Scientist: The target is a DUF3303 domain-containing protein from Oscillospiraceae: MYEVRWPDKERWIFIFCDYPGEPDEFVVLLKAYRDMVHGKIRAISDSMQYKVDNDELGLIFQWDDCFGITVIVPKSTDLDKAYNTLKGLCENI

The starting nanobody, numbered sequentially like the target, is: QLQLVESGGGLVQAGGSMRLSCAASRNTYEDAVGWHRQAPGKQRELVAKISLRLLSYADSVKGRFTISRDNTKNTVYLQMNSLKVEDTAVYYCAAGEGVRRYDYWGQGTQVTVSS

Folding the sequences together gives this model.
């Protein structure tokens, strides 16, 4: 269903789904992360960026109808830990 | 539990505008909230949906209807412009924790568009 892609090893990680980039698929992913960290979803400013309260990783989830789902990893967070967390999340959806 | 109350329906001439309101008994920001309609003799159909800031519309209303949310009032709105006779229906507000499932429904409000 969801595939994590991290070709450049940068502080942004892509998530692809088998269906066309439907906004519902982004909401499903974001709610799954909310439930895993037991937090609340919050929008960041006027952008299509979201974060979850109580998230020690501090991940920022971004939706774009052209580029799909991108997860931005803050500088304070270990990149491999973020990637492995997202891999595990996507495998359990 | 979640209670939903629709208001704003009534009679309007074709080409006119109308705004429906859906007041919720709690914050629904993380819920899917949708406006559905059912015309006589037809199946109920989803007209517009909001989840977080993500919006979607039925093809028959794109460009004419706008869904919006006021989180300070726990209210979701449906602005209907350029109304047509075929928009005549009972309009229902519905919400659910799932993305595509609606567990809570309002009683509905009649919208009648006259030519």
């Amino acid at each position: 269903m969801y595939e994590v892609r991290w070709p450049d090893k940068e502080r942004w990680i892509f998530i692809f789904c088998d269906y066309p980039g439907e906004p519902d698929e982004f909401v499903v992913l974001l709610k799954a992360y909310r439930d895993m960290v037991h937090g609340k979803i919050r929008a960041i400013s006027d952008s299509m960026q979201y974060k979850v309260d109580n998230d020690e990783l501090g991940l920022i989830f971004q939706w774009d109808d052209c580029f799909g789902i991108t997860v931005i990893v803050p500088k304070s967070t270990d990149l491999d830990k973020a990637y492995n967390t997202l891999k595990g999340l996507c495998e359990n959806i | 539990q979640l209670q939903l109350v629709e208001s704003g329906g009534g009679l309007v001439q074709a080409g006119g505008s109308m705004r429906l309101s859906c007041a919720a008994s709690r914050n629904t920001y993380e819920d899917a909230v949708g406006w559905h309609r059912q015309a006589p003799g037809k199946q109920r159909e989803l007209v517009a949906k909001i989840s977080l800031r993500l919006l979607s519309y039925a093809d028959s209303v794109k460009g004419r209807f706008t869904i919006s949310r006021d989180n300070t009032k726990n209210t979701v709105y449906l602005q209907m412009n350029s109304l047509k006779v075929e928009d005549t229906a009972v309009y229902y507000c519905a919400a659910g924790e799932g993305v595509r499932r609606y567990d809570y429904w309002g009683q509905g409000t009649q919208v009648t568009v006259s030519s």

Colleague: Every structure here, and every gain, loss or tie, is computed rather than measured.

Scientist: The start has no reliable pose, so its CDR2 Ser51 has no clear partner. Is S51V predicted to be enhancing, neutral or detrimental for affinity?

Colleague: Enhancing, and this design becomes the template. Val51 rests against target Val27, probably giving the loop a nonpolar foothold on that helix.

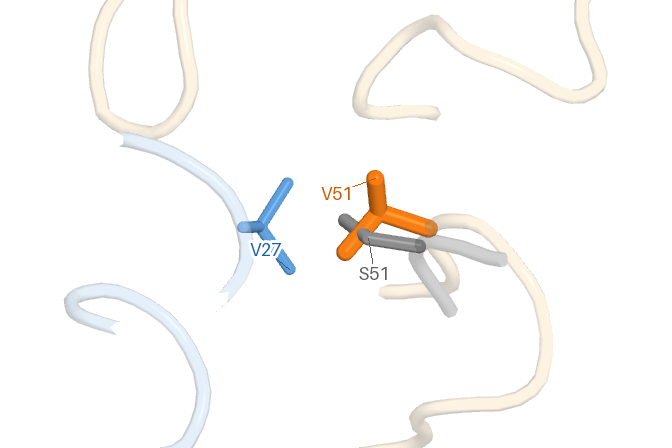
S51V beside target Val27, with the old side chain gray, the new one orange and the target blue. Throughout, dashed lines are the polar contacts of just the one model drawn; the text follows the consensus of the predictions, so the two can differ.

Scientist: Val51 touches target Val27, and Leu54, also in CDR2, meets target Pro23 and Met48. Would V51I/L54T make the binder better?

Colleague: Probably not; it looks worse, with no dependable pose. Small, polar threonine may sacrifice packing, but this design cannot separate the two mutations.

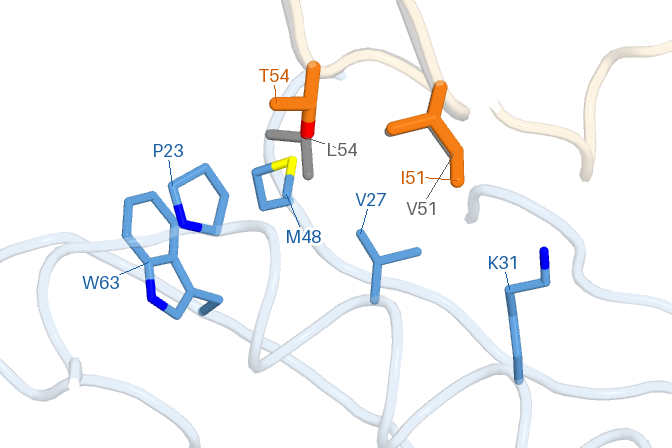
V51I/L54T with target Pro23, Val27, Lys31, Met48 and Trp63.

Scientist: CDR2 Arg53 lies against target Ala43, while CDR3 Arg100 forms salt bridges with target Asp24 and Glu25. Is R53L/R100N likely to reinforce the interaction?

Colleague: No, it is likely left as is, and the template stays. Leu53 still touches Ala43, and Asn100 hydrogen-bonds to Asp24, so neither positive charge seems essential.

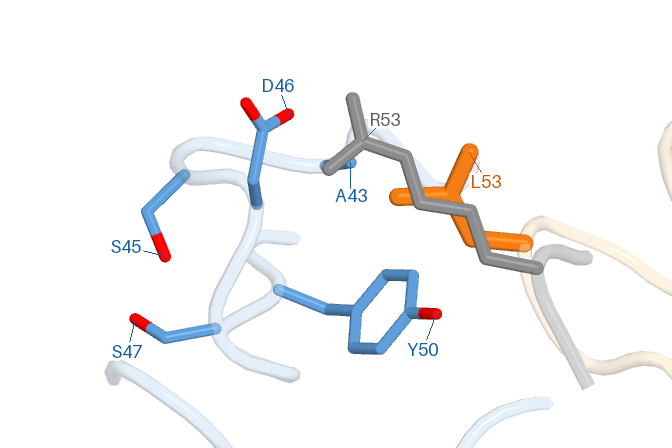
R53L with target Ala43, Ser45, Asp46, Ser47 and Tyr50.

Scientist: Starting from those same arginine contacts, explain what R53W/R100N does to binding.

Colleague: It greatly impairs predicted binding, and no convincing pose remains. Only position 53 differs from the previous design, so the rigid tryptophan probably fits poorly beside the target's Ala43 and adjoining loop.

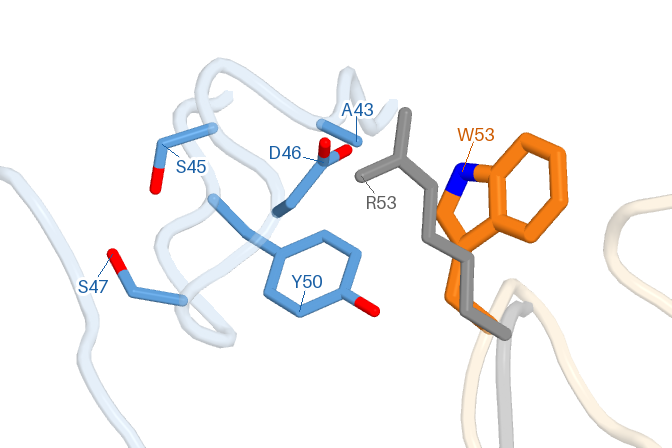
R53W with target Ala43, Ser45, Asp46, Ser47 and Tyr50.

Scientist: Leu54 contacts target Pro23 and Met48. Claim: L54F is predicted to bind better than the template. Agree or disagree?

Colleague: Agree, by a large margin, and it becomes the template. Phe54 keeps both contacts and adds target Phe26, Val27, Tyr50 and Trp63. The ring appears to fill a hydrophobic pocket that leucine only partly occupies.

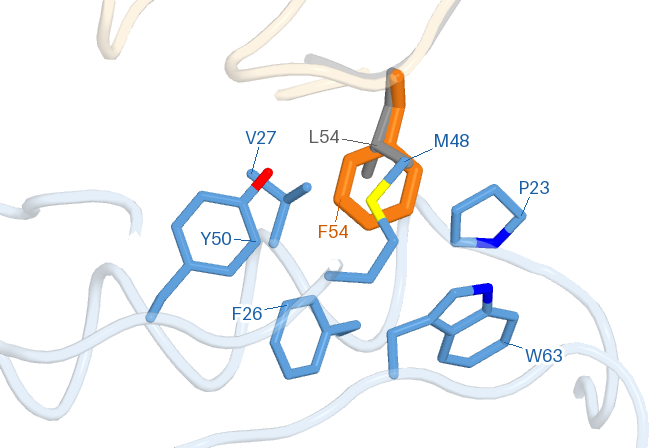
L54F with target Pro23, Phe26, Val27, Met48, Tyr50 and Trp63.

Scientist: CDR3 Glu97 has a backbone hydrogen bond to target Lys31. Would you expect E97D to bind weaker or stronger?

Colleague: Probably neither; the prediction is roughly equal, so Glu97 stays. Asp97 keeps that bond and adds salt bridges to target Lys31 and Arg34. The cost of stripping water from the charges may offset their attraction.

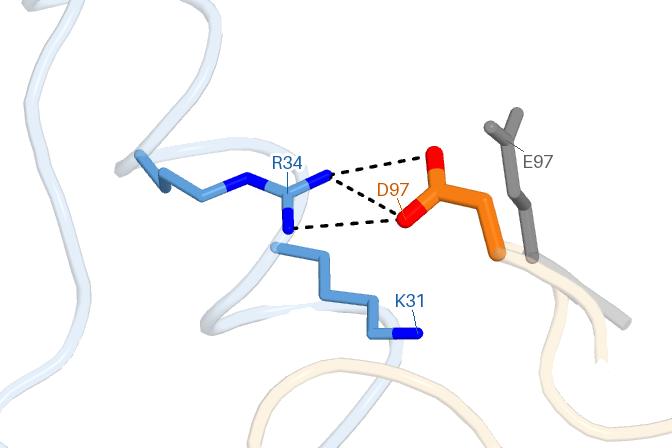
E97D with target Lys31 and Arg34.

Scientist: CDR1 Asp31 only grazes target Lys31. How would you classify the predicted effect of D31R on affinity?

Colleague: Detrimental. Arg31 finds no stable partner, and binder Leu52 loses target Val27, although Glu97 gains a salt bridge to target Arg34. Positive charge may be unwelcome near this basic patch.

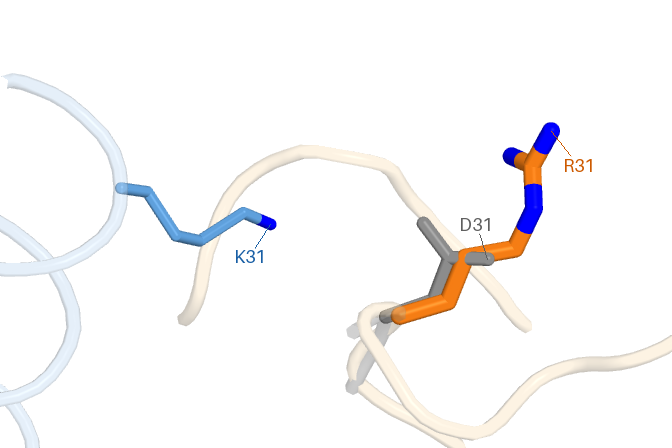
D31R with target Lys31.

Scientist: Back to Val51, against target Val27. Would V51Y improve the binder?

Colleague: Probably not; it looks far worse and has no trustworthy pose. The space beside the helix is presumably too tight for tyrosine.

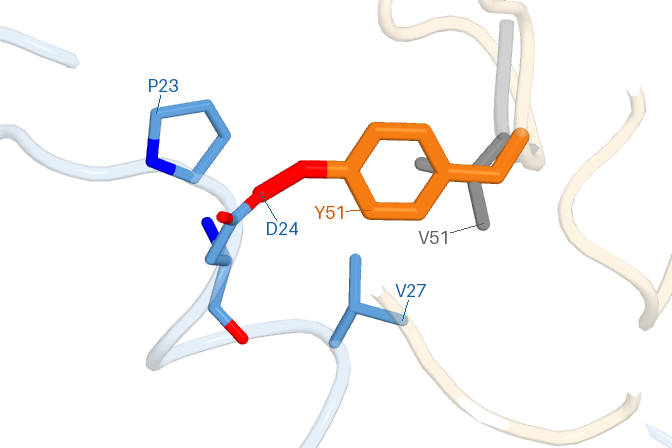
V51Y with target Pro23, Asp24 and Val27.

Scientist: Phe54 sits in the target's hydrophobic pocket. Is F54Y likely to reinforce the interaction?

Colleague: No, it is likely undermined. Tyr54 retains target Pro23, Met48 and Trp63 but loses Phe26, Val27 and Tyr50. Binder Glu30 and Arg53 each lose a hydrogen bond to the target backbone, despite some new contacts elsewhere. The pocket probably accommodates a polar hydroxyl poorly.

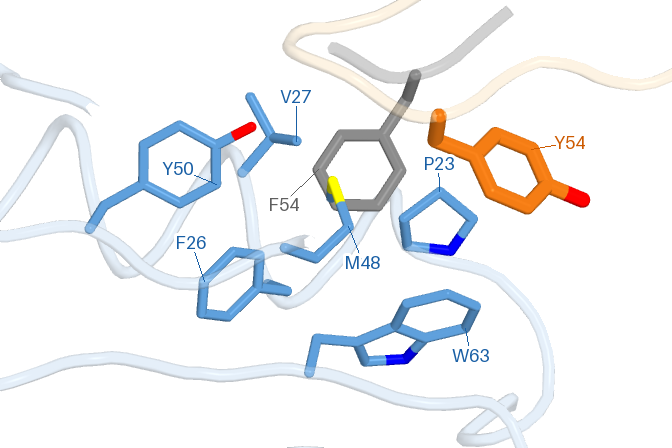
F54Y with target Pro23, Phe26, Val27, Met48, Tyr50 and Trp63.

Scientist: CDR1 Glu30 pairs with target Arg34 and hydrogen-bonds to Lys31 and Ile41. CDR2 Leu52 touches target Val27, Ile41 and Tyr50. Claim: E30Y/L52I beats the template. Agree or disagree?

Colleague: Disagree; predicted binding is far worse. Tyr30 keeps the hydrogen bonds and reaches target Tyr50 but loses the salt bridge. Ile52 trades target Ile41 for Phe26 and Met48, and binder Arg53 loses three hydrogen bonds. The missing charge, the altered CDR2 packing or both could be responsible.

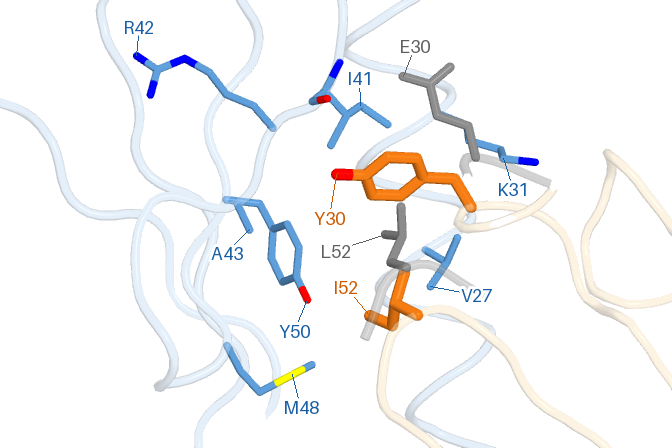
E30Y/L52I with target Val27, Lys31, Ile41, Arg42, Ala43, Met48 and Tyr50.

Scientist: CDR3 Val99 lies against target Asp24, Val27 and Val28. What does V99T do to binding?

Colleague: It impairs modelled binding. Thr99 loses Val28, and binder Leu52, Phe54 and Arg100 each lose a contact. Threonine resembles valine in shape, so its polarity is the likely problem.

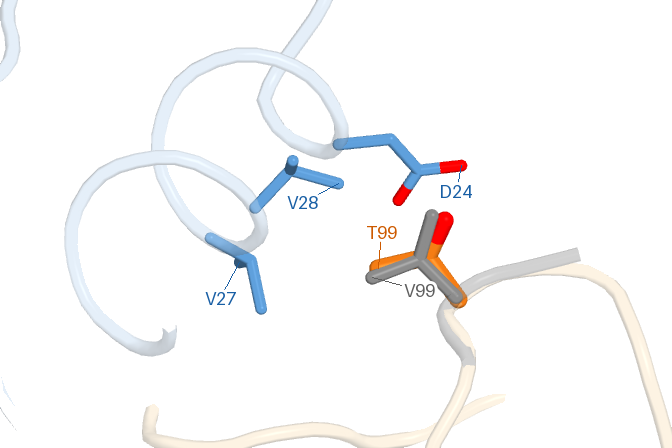
V99T with target Asp24, Val27 and Val28.

Scientist: Arg100 pairs with target Asp24 and Glu25. Is R100N alone expected to bind weaker than the template, or stronger?

Colleague: Roughly the same, most likely, so Arg100 stays. Asn100 replaces the salt bridges with a hydrogen bond to Asp24, suggesting they bring little net advantage.

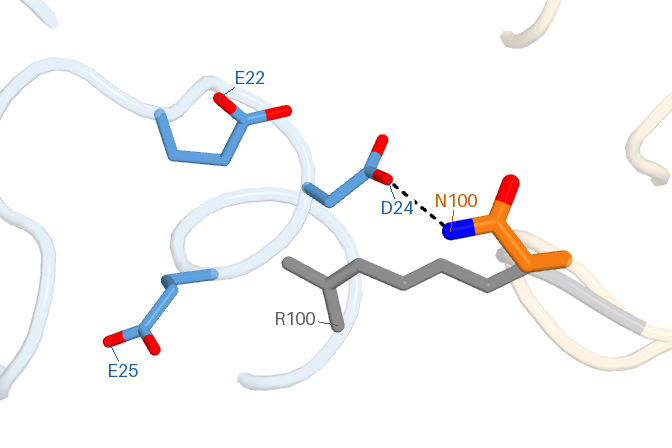
R100N with target Glu22, Asp24 and Glu25.

Scientist: V99R replaces the valine touching target Asp24, Val27 and Val28. Enhancing, neutral or detrimental?

Colleague: Detrimental to computed affinity. Arg99 gains a salt bridge to target Glu25 and keeps Val28, but loses the other two contacts. As with threonine, this helix face seems to prefer a compact nonpolar partner.

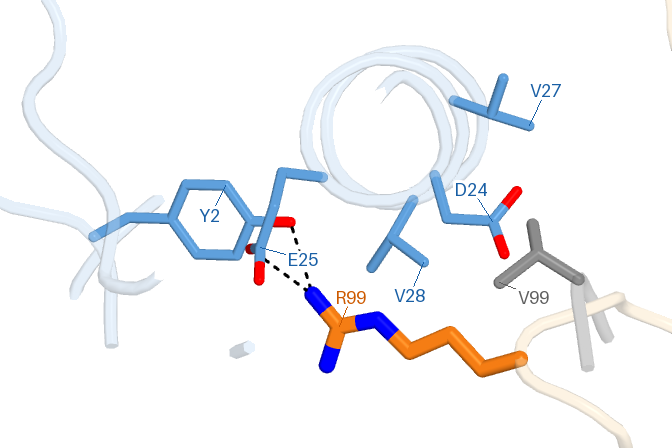
V99R with target Tyr2, Asp24, Glu25, Val27 and Val28.

Scientist: Would V51I alone, at the contact with target Val27, make the binder better?

Colleague: Probably not; it looks unchanged, and Val51 stays. Ile51 still meets Val27, so one extra carbon seems tolerated. That points to L54T as the trouble in V51I/L54T, though the template has since changed.

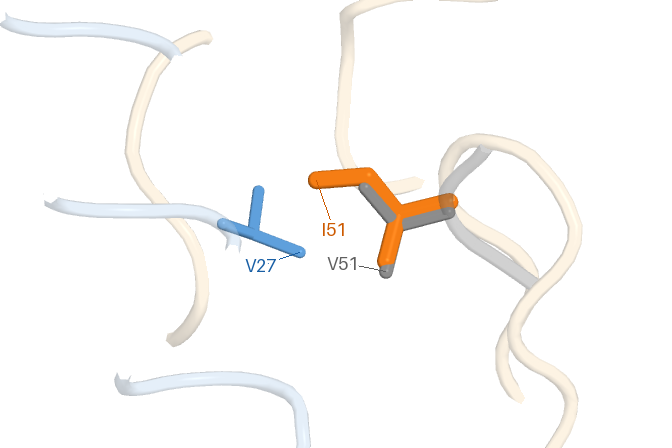
V51I with target Val27.

Scientist: Leu52 nestles among target Val27, Ile41 and Tyr50. Is the interaction likely to be reinforced by L52F?

Colleague: No, likely undermined. Phe52 keeps those partners and adds target Lys31, but binder Glu30 loses its hydrogen bond to the Ile41 backbone. The larger ring may crowd its neighbor.

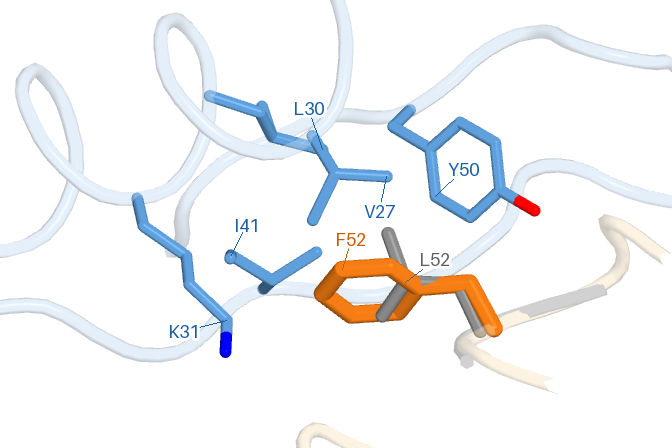
L52F with target Val27, Leu30, Lys31, Ile41 and Tyr50.

Scientist: CDR1 Tyr29 just brushes target Ile41, Ala43 and Tyr50, and Glu97 has its backbone bond to target Lys31. Explain what Y29F/E97D does.

Colleague: It enhances predicted binding, and both mutations enter the template. Asp97 again pairs with target Lys31 and Arg34, while Phe29 makes the same faint contacts as tyrosine. E97D alone looks neutral, so Y29F seems to matter, by itself or in combination. The contacts do not explain why.

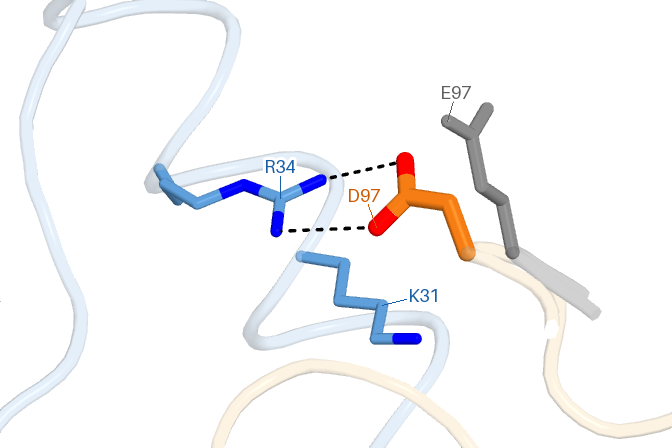
E97D with target Lys31 and Arg34.

Scientist: Phe54 occupies its pocket, and CDR3 Gly96 scarcely reaches target Lys31. Claim: F54H/G96E improves on the template. Agree or disagree?

Colleague: Disagree; it is predicted to bind far worse. The pose shifts, His54 loses target Phe26, Val27 and Tyr50, and Glu96 lands near target Asp24. Poorer pocket filling and repulsion between the acids are both plausible causes.

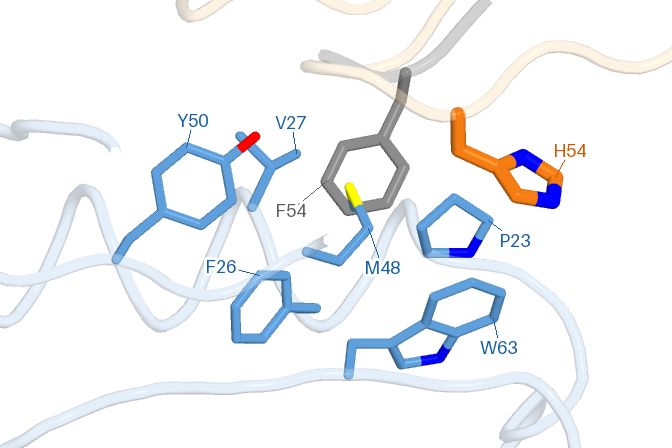
F54H with target Pro23, Phe26, Val27, Met48, Tyr50 and Trp63.

Scientist: Which design ranks best overall?

Colleague: The one carrying Y29F/S51V/L54F/E97D ranks far above the start, with moderate confidence in its predicted interface: QLQLVESGGGLVQAGGSMRLSCAASRNTFEDAVGWHRQAPGKQRELVAKIVLRFLSYADSVKGRFTISRDNTKNTVYLQMNSLKVEDTAVYYCAAGDGVRRYDYWGQGTQVTVSS

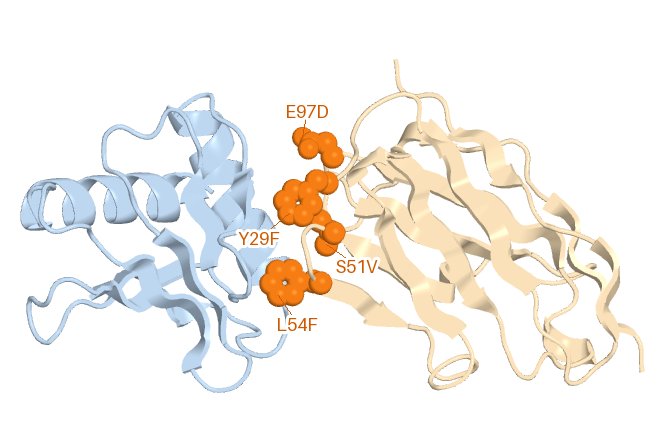
The final complex, with the target pale blue, the binder pale orange and the Y29F/S51V/L54F/E97D side chains as orange spheres.

Scientist: What does this target want from a binder?

Colleague: The predictions favor closely fitted nonpolar side chains around target Val27. On the binder, that means phenylalanine at 54 for the pocket, valine or isoleucine at 51, leucine at 52 and valine at 99. Beside this core, they favor keeping Glu30 facing target Arg34, and having Phe29 together with Asp97. Binder positions 53 and 100 look more forgiving, accepting leucine and asparagine respectively.

They argue against aromatic bulk at binder positions 51 to 53, polar groups at 54 or 99, arginine at 31 and possibly an acid at 96. An added salt bridge is no assurance of better predicted binding, especially when it costs nonpolar packing.